# Mutating a minibinder against a GIY-YIG nuclease family protein

The target is a GIY-YIG nuclease family protein from Pacificispira spongiicola.

Target sequence: MATMEDVQNIANEYAVRYGNMNMHWSDPWDIQCNFDQTWPNNGRPGCYAIFDHDLELIYIGKTNNLGKRLGDYFKVDPTDPTRKRGVPKIPEAWGAEPNFVLTVALDNAYEAPSLEEYLIEKFQPLGNTIGIKT

Starting binder sequence: DKLAYIRRQLRRYRRRKREARRQLRAVRRSNNPDPDEKRRRISRYTSAIRRAETVLPYYQRELERLENQ

All structures and binding outcomes here are computed predictions, not measurements.

## Tyrosine 13 to isoleucine, arginine 51 to tyrosine

The starting binder, our first baseline, has no reliable pose, so neither residue has known contacts. What do these mutations do to binding?

Prediction: Binding weakens.

The variant's placement is also uncertain, so contacts cannot explain the result. The baseline stays.

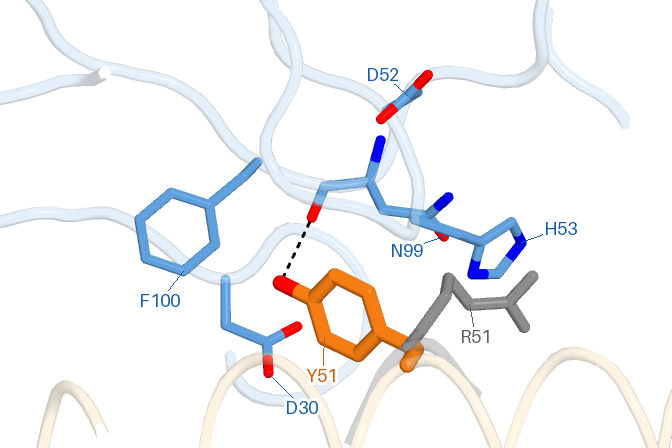
Arginine 51 to tyrosine near target Asp30, His53 and Phe100, with the old binder laid onto the new pose (old side chain gray, new orange, target residues blue). The close-ups each come from a single predicted structure, whose polar contacts are dashed; some don't hold up in repeat predictions, and the text doesn't count them.

## Arginine 12 to tyrosine, valine 55 to tryptophan

These binder residues, one in each helix, likewise have no known partners. Does the variant bind less or more avidly than the baseline?

Prediction: Less avidly.

Again no trustworthy pose emerges to suggest why, and both mutations are dropped.

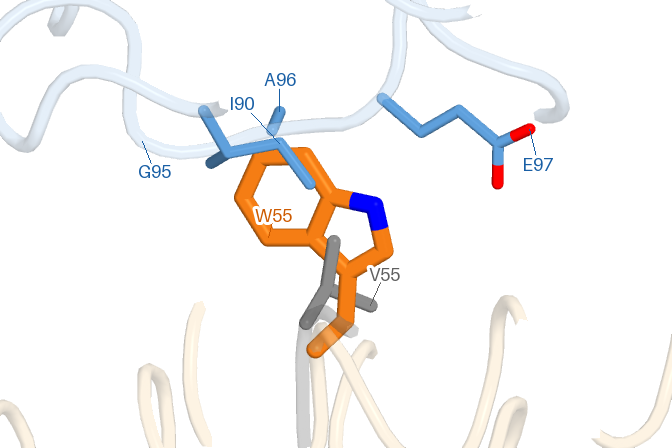
Valine 55 to tryptophan near target Ile90, Ala96 and Glu97, with the old binder laid onto the new pose.

## Alanine 48 to lysine, arginine 51 to aspartate

Both sit in the second helix of the still unplaced binder. Could the mutations cost it some grip?

Prediction: No, the grip tightens.

A defined pose appears. Lys48 rests against target Met1, while Asp51 touches target Thr3 and Leu55 and hydrogen-bonds to the Met4 backbone. Aspartate plausibly suits the start of the target helix there, though the mutations share the credit. Both enter the baseline.

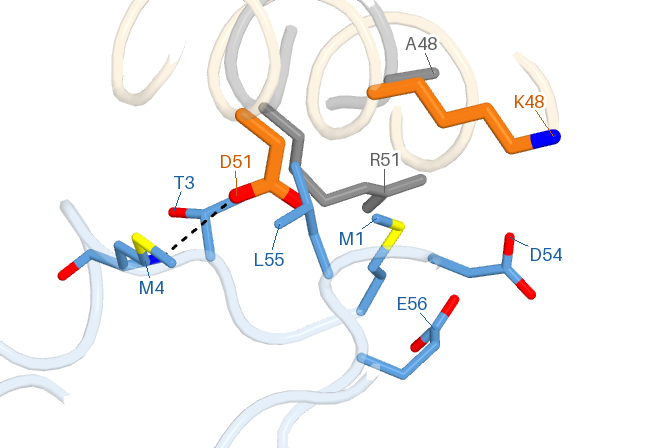
Arginine 51 to aspartate and alanine 48 to lysine, with target Met1, Thr3, Met4 and Leu55.

## Tyrosine 5 to phenylalanine, tyrosine 59 to lysine

Both binder tyrosines touch and hydrogen-bond to target Asp30. Tyr5 also meets target Gln32 and Cys33, and Tyr59 meets Phe100. How does binding respond?

Prediction: It becomes much weaker.

The pose turns unreliable. Removing both hydroxyl partners of Asp30 is a likely cause, but the two effects cannot be separated. The tyrosines stay.

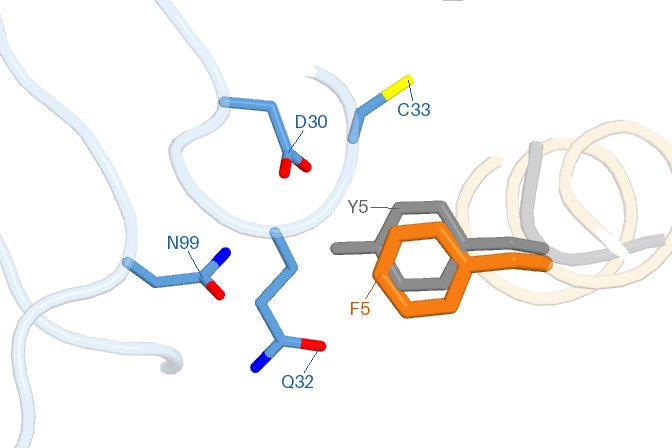
Tyrosine 5 to phenylalanine near target Asp30, Gln32 and Cys33, with the variant laid onto the earlier pose.

## Glutamine 9 to lysine

Gln9, in the binder's first helix, only grazes target Asp30 and Asn99. Is the lysine variant a less or more avid binder?

Prediction: More avid.

Lys9 hydrogen-bonds to target Asn99, as does binder Tyr5 now, although binder Lys2 and Ile6 lose contact with target Cys33. The longer side chain probably reaches Asn99 more easily. Lys9 joins the baseline.

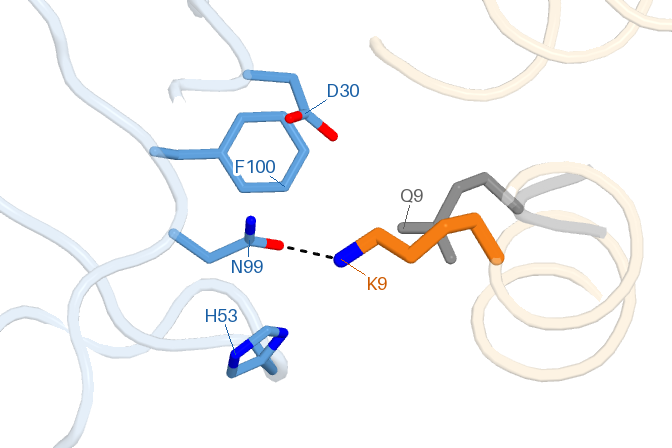
Glutamine 9 to lysine, with target Asp30, His53, Asn99 and Phe100.

## Tyrosine 58 to methionine

Binder Tyr58 lies against target Cys33. Could methionine loosen the binder's hold?

Prediction: No, the hold stays about as before.

Met58 leans on target Pro28 instead, and binder Val55 loses touch with target Leu55. One nonpolar contact seems to substitute for another. The baseline keeps tyrosine.

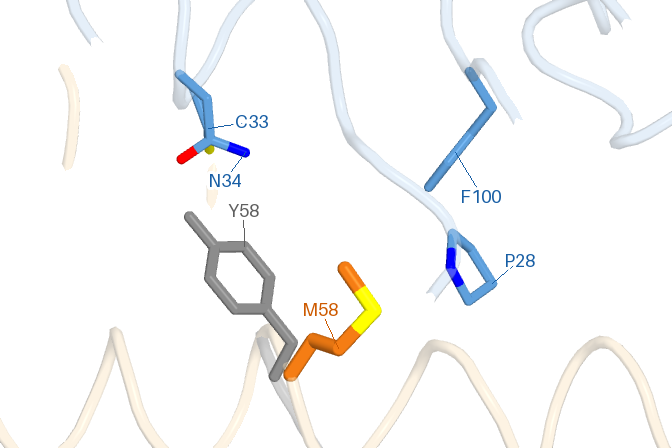
Tyrosine 58 to methionine, with target Pro28, Cys33, Asn34 and Phe100.

## Tyrosine 5 to histidine, arginine 44 to histidine

Binder Tyr5 hydrogen-bonds to target Asp30 and Asn99. Binder Arg44 forms a salt bridge with target Glu56, touches Met1 and bonds to its backbone. What follows for binding?

Prediction: It weakens greatly.

His5 still touches target Gln32 and Cys33, and His44 touches Met1, but those hydrogen bonds and the salt bridge vanish. Shorter, largely uncharged histidine probably cannot supply them, and a new bond from binder Lys9 to target His53 does not compensate. Either mutation could be responsible, and neither is kept.

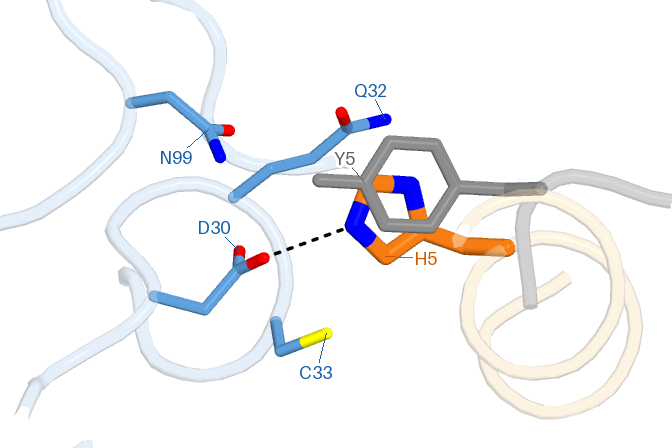
Tyrosine 5 to histidine, with target Asp30, Gln32, Cys33 and Asn99.

## Arginine 12 to asparagine

Binder Arg12 lies along target His53 and forms a salt bridge with Asp54. Does avidity fall or rise with asparagine?

Prediction: It falls.

Asn12 makes no lasting contact, probably lacking the reach and charge this acidic loop favors. Other contacts shift in both directions. Arg12 stays.

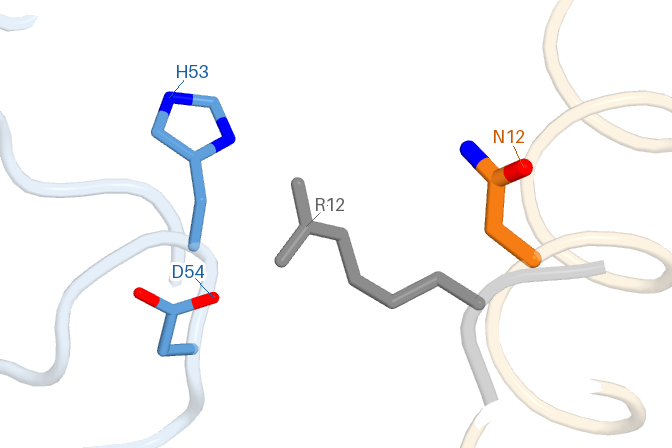
Arginine 12 to asparagine, with target His53 and Asp54.

## Lysine 9 to phenylalanine

Binder Lys9 donates a hydrogen bond to target Asn99. Could an aromatic ring here cost some grip?

Prediction: Yes, the grip loosens sharply.

No dependable pose remains. A bulky nonpolar ring presumably fits poorly beside target Asp30 and Asn99. The baseline is unchanged.

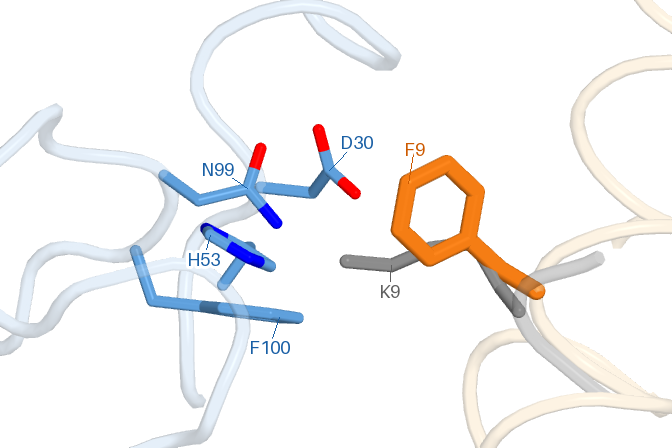
Lysine 9 to phenylalanine, with target Asp30, His53, Asn99 and Phe100.

## Lysine 2 to arginine

Lys2, near the binder's amino terminus, scarcely reaches target Cys33. What consequence does arginine have for binding?

Prediction: Binding becomes stronger.

Arg2 hydrogen-bonds to the backbone of target Cys33, probably helped by its longer reach and broad guanidinium group. It is carried forward.

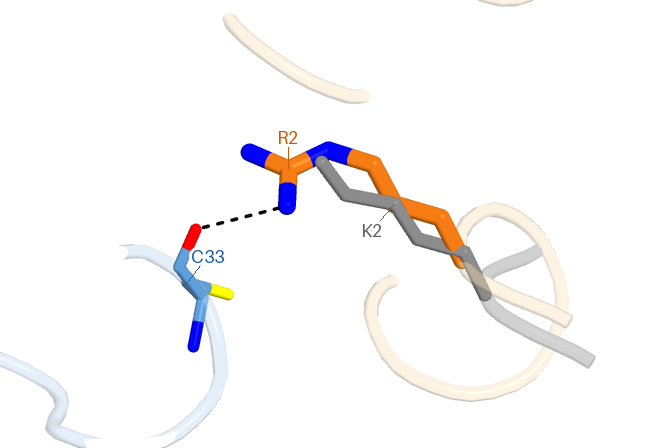
Lysine 2 to arginine, with target Cys33.

## Tyrosine 5 to tryptophan

Binder Tyr5 nestles against target Asp30, Gln32 and Cys33, hydrogen-bonding to Asp30 and Asn99. Will tryptophan bind less or more avidly?

Prediction: Far less avidly.

Trp5 touches only target Gln32. New bonds from binder Lys9 to target Asp30 and Gln32, and from binder Tyr58 to target Asn34, do not make up the loss. As the phenylalanine and histidine variants also suggest, the site appears to need tyrosine's precisely placed hydroxyl. Tyr5 stays.

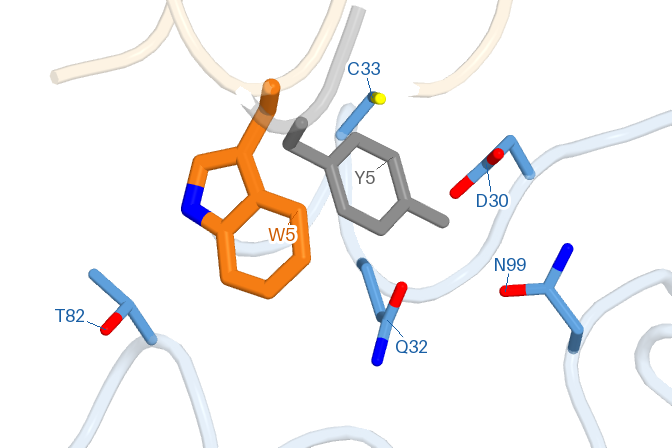
Tyrosine 5 to tryptophan, with target Asp30, Gln32, Cys33 and Asn99.

## Lysine 9 to leucine, tyrosine 59 to asparagine

Binder Lys9 bonds to target Asn99, while binder Tyr59 bonds to target Asp30 and touches Phe100. Might these mutations slacken the grip?

Prediction: Yes, severely.

The binder loses its defined placement. Leucine's side chain cannot hydrogen-bond and asparagine is much shorter than tyrosine, so either might be responsible. Both are dropped.

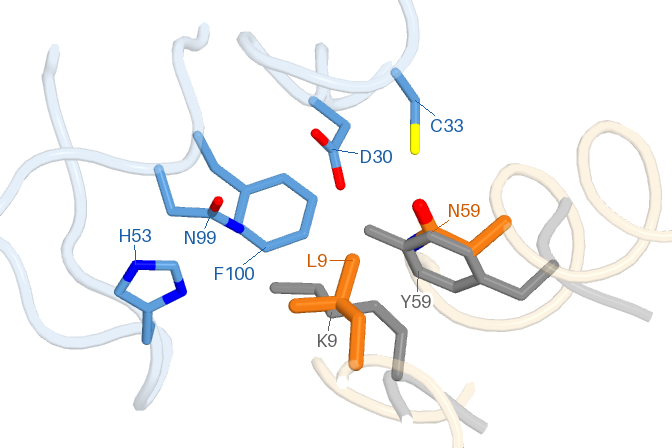
Tyrosine 59 to asparagine and lysine 9 to leucine, with target Asp30, Asn99 and Phe100.

## Serine 47 to lysine

Ser47, in the binder's second helix, sits against target Thr3. What does lysine do to binding?

Prediction: Binding becomes weaker.

Lys47 touches target Met1 and Thr3, bonds to the Leu55 backbone and forms a salt bridge with Glu56. However, binder Arg16 loses its own bridge to Glu56, binder Arg50 leaves target Glu5, and binder Asp51 loses its bond to the target's Met4 backbone. The larger residue seems to gain contacts at others' expense. Serine stays.

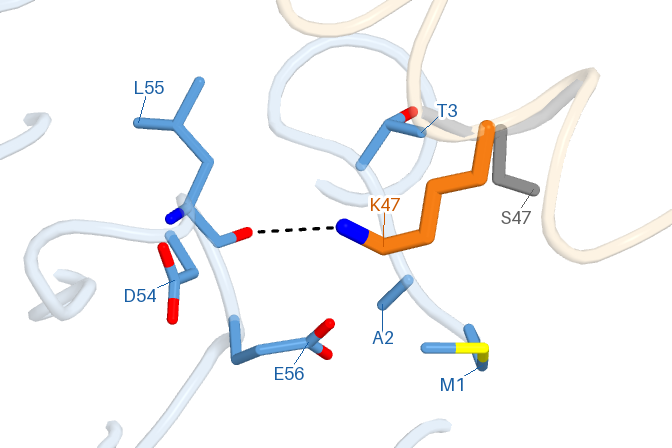
Serine 47 to lysine near target Met1, Thr3, Leu55 and Glu56, with the old binder laid onto the new pose.

## Lysine 9 to arginine, valine 55 to tryptophan

Binder Lys9 bonds to target Asn99, and binder Val55 tucks against target Pro28, Leu55 and Phe100. Is this variant less or more avid than the baseline?

Prediction: Much less avid.

Its pose is uncertain. Tryptophan may overfill the space valine occupies, but arginine could also contribute despite keeping the charge. Neither is adopted.

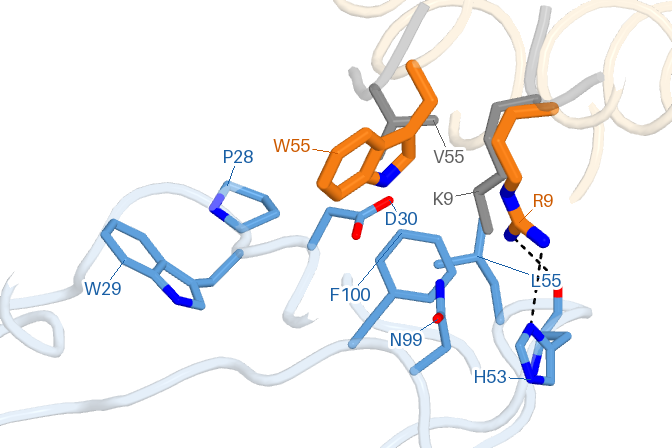
Valine 55 to tryptophan and lysine 9 to arginine, with target Pro28, Leu55, Asn99 and Phe100.

## Lysine 9 to leucine

Here only binder Lys9, the partner of target Asn99, changes. Could leucine alone cost the binder some grip?

Prediction: Yes, a great deal.

The pose again becomes unreliable, so leucine suffices to explain the earlier loss alongside Asn59. Glutamine supported a pose without this hydrogen bond, suggesting that a nonpolar group in polar surroundings is itself costly. Lys9 stays.

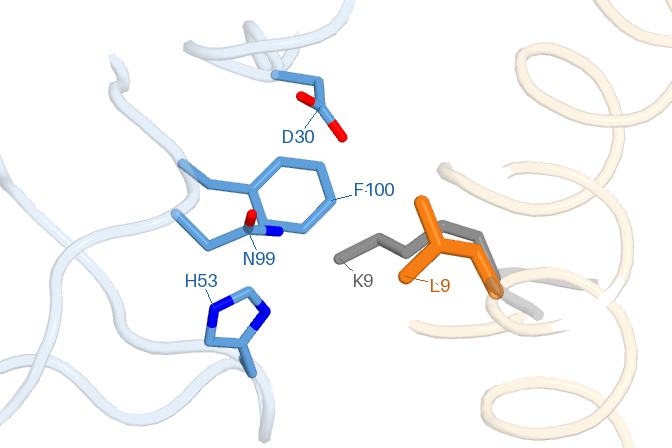
Lysine 9 to leucine, with target Asp30, His53, Asn99 and Phe100.

## Aspartate 51 to asparagine

Binder Asp51 touches target Met4 and hydrogen-bonds to the backbone of Met4 and Glu5. How does removing its charge affect binding?

Prediction: Binding weakens.

Asn51 keeps the Met4 bond, trades the Glu5 bond for one to target Leu55's backbone, and touches Thr3 and Leu55. Surrounding contacts rearrange. A negative carboxylate probably caps the exposed backbone NH groups of this target helix better than a neutral amide. Asp51 stays.

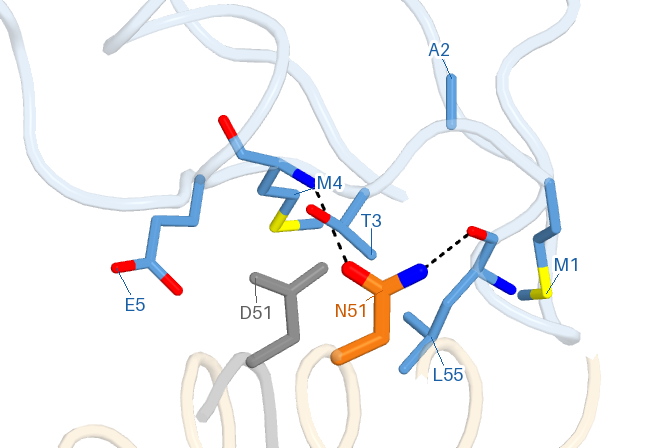
Aspartate 51 to asparagine, with target Thr3, Met4, Glu5 and Leu55.

## Arginine 16 to phenylalanine, serine 43 to arginine

Binder Arg16 touches target Asp54, bonds to its backbone and forms a salt bridge with Glu56. Binder Ser43 has no stable partner. Does the variant bind less or more avidly?

Prediction: More avidly.

Phe16 lies against target Asp54 and Leu55, and binder Arg12 gains a bond to the target's His53 backbone. Arg43 finds no stable partner either. Covering Leu55 may outweigh the lost salt bridge, though neither mutation is tested alone. Both are kept.

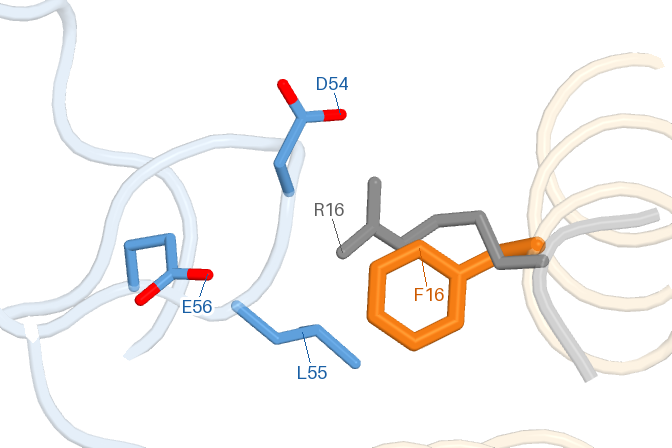
Arginine 16 to phenylalanine, with target Asp54, Leu55 and Glu56.

## The best design and what the target favors

This last variant is the best overall, with a confidently modelled interface and far stronger predicted binding than the start. It carries the new residues Arg2, Lys9, Phe16, Arg43, Lys48 and Asp51.

Final binder sequence: DRLAYIRRKLRRYRRFKREARRQLRAVRRSNNPDPDEKRRRIRRYTSKIRDAETVLPYYQRELERLENQ

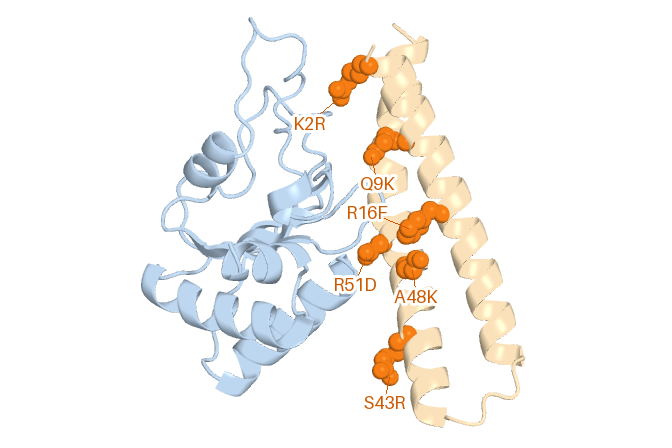
The whole final complex, with the target pale blue, the binder pale orange and side chains that differ from the start as orange spheres.

The predictions favor well-placed hydrogen-bond donors around target Asp30, Cys33 and Asn99: binder Tyr5, Lys9 and Arg2, joined by Tyr59, which is never changed alone. They favor aspartate at binder position 51 to cap the target helix at Met4 and Glu5, with a small serine at 47. Binder Arg12, Arg44 and Arg50 supply positive partners for target Asp54, Glu56 and Glu5, respectively.

Binder Tyr13, Phe16 and Val55 cover the nonpolar patch of target Pro28, Leu55 and Phe100, while position 58 accepts tyrosine or methionine. The predictions argue against nonpolar residues at binder position 9, other rings at 5, asparagine at 12 or 51, lysine at 47 and, less certainly, tryptophan at 55.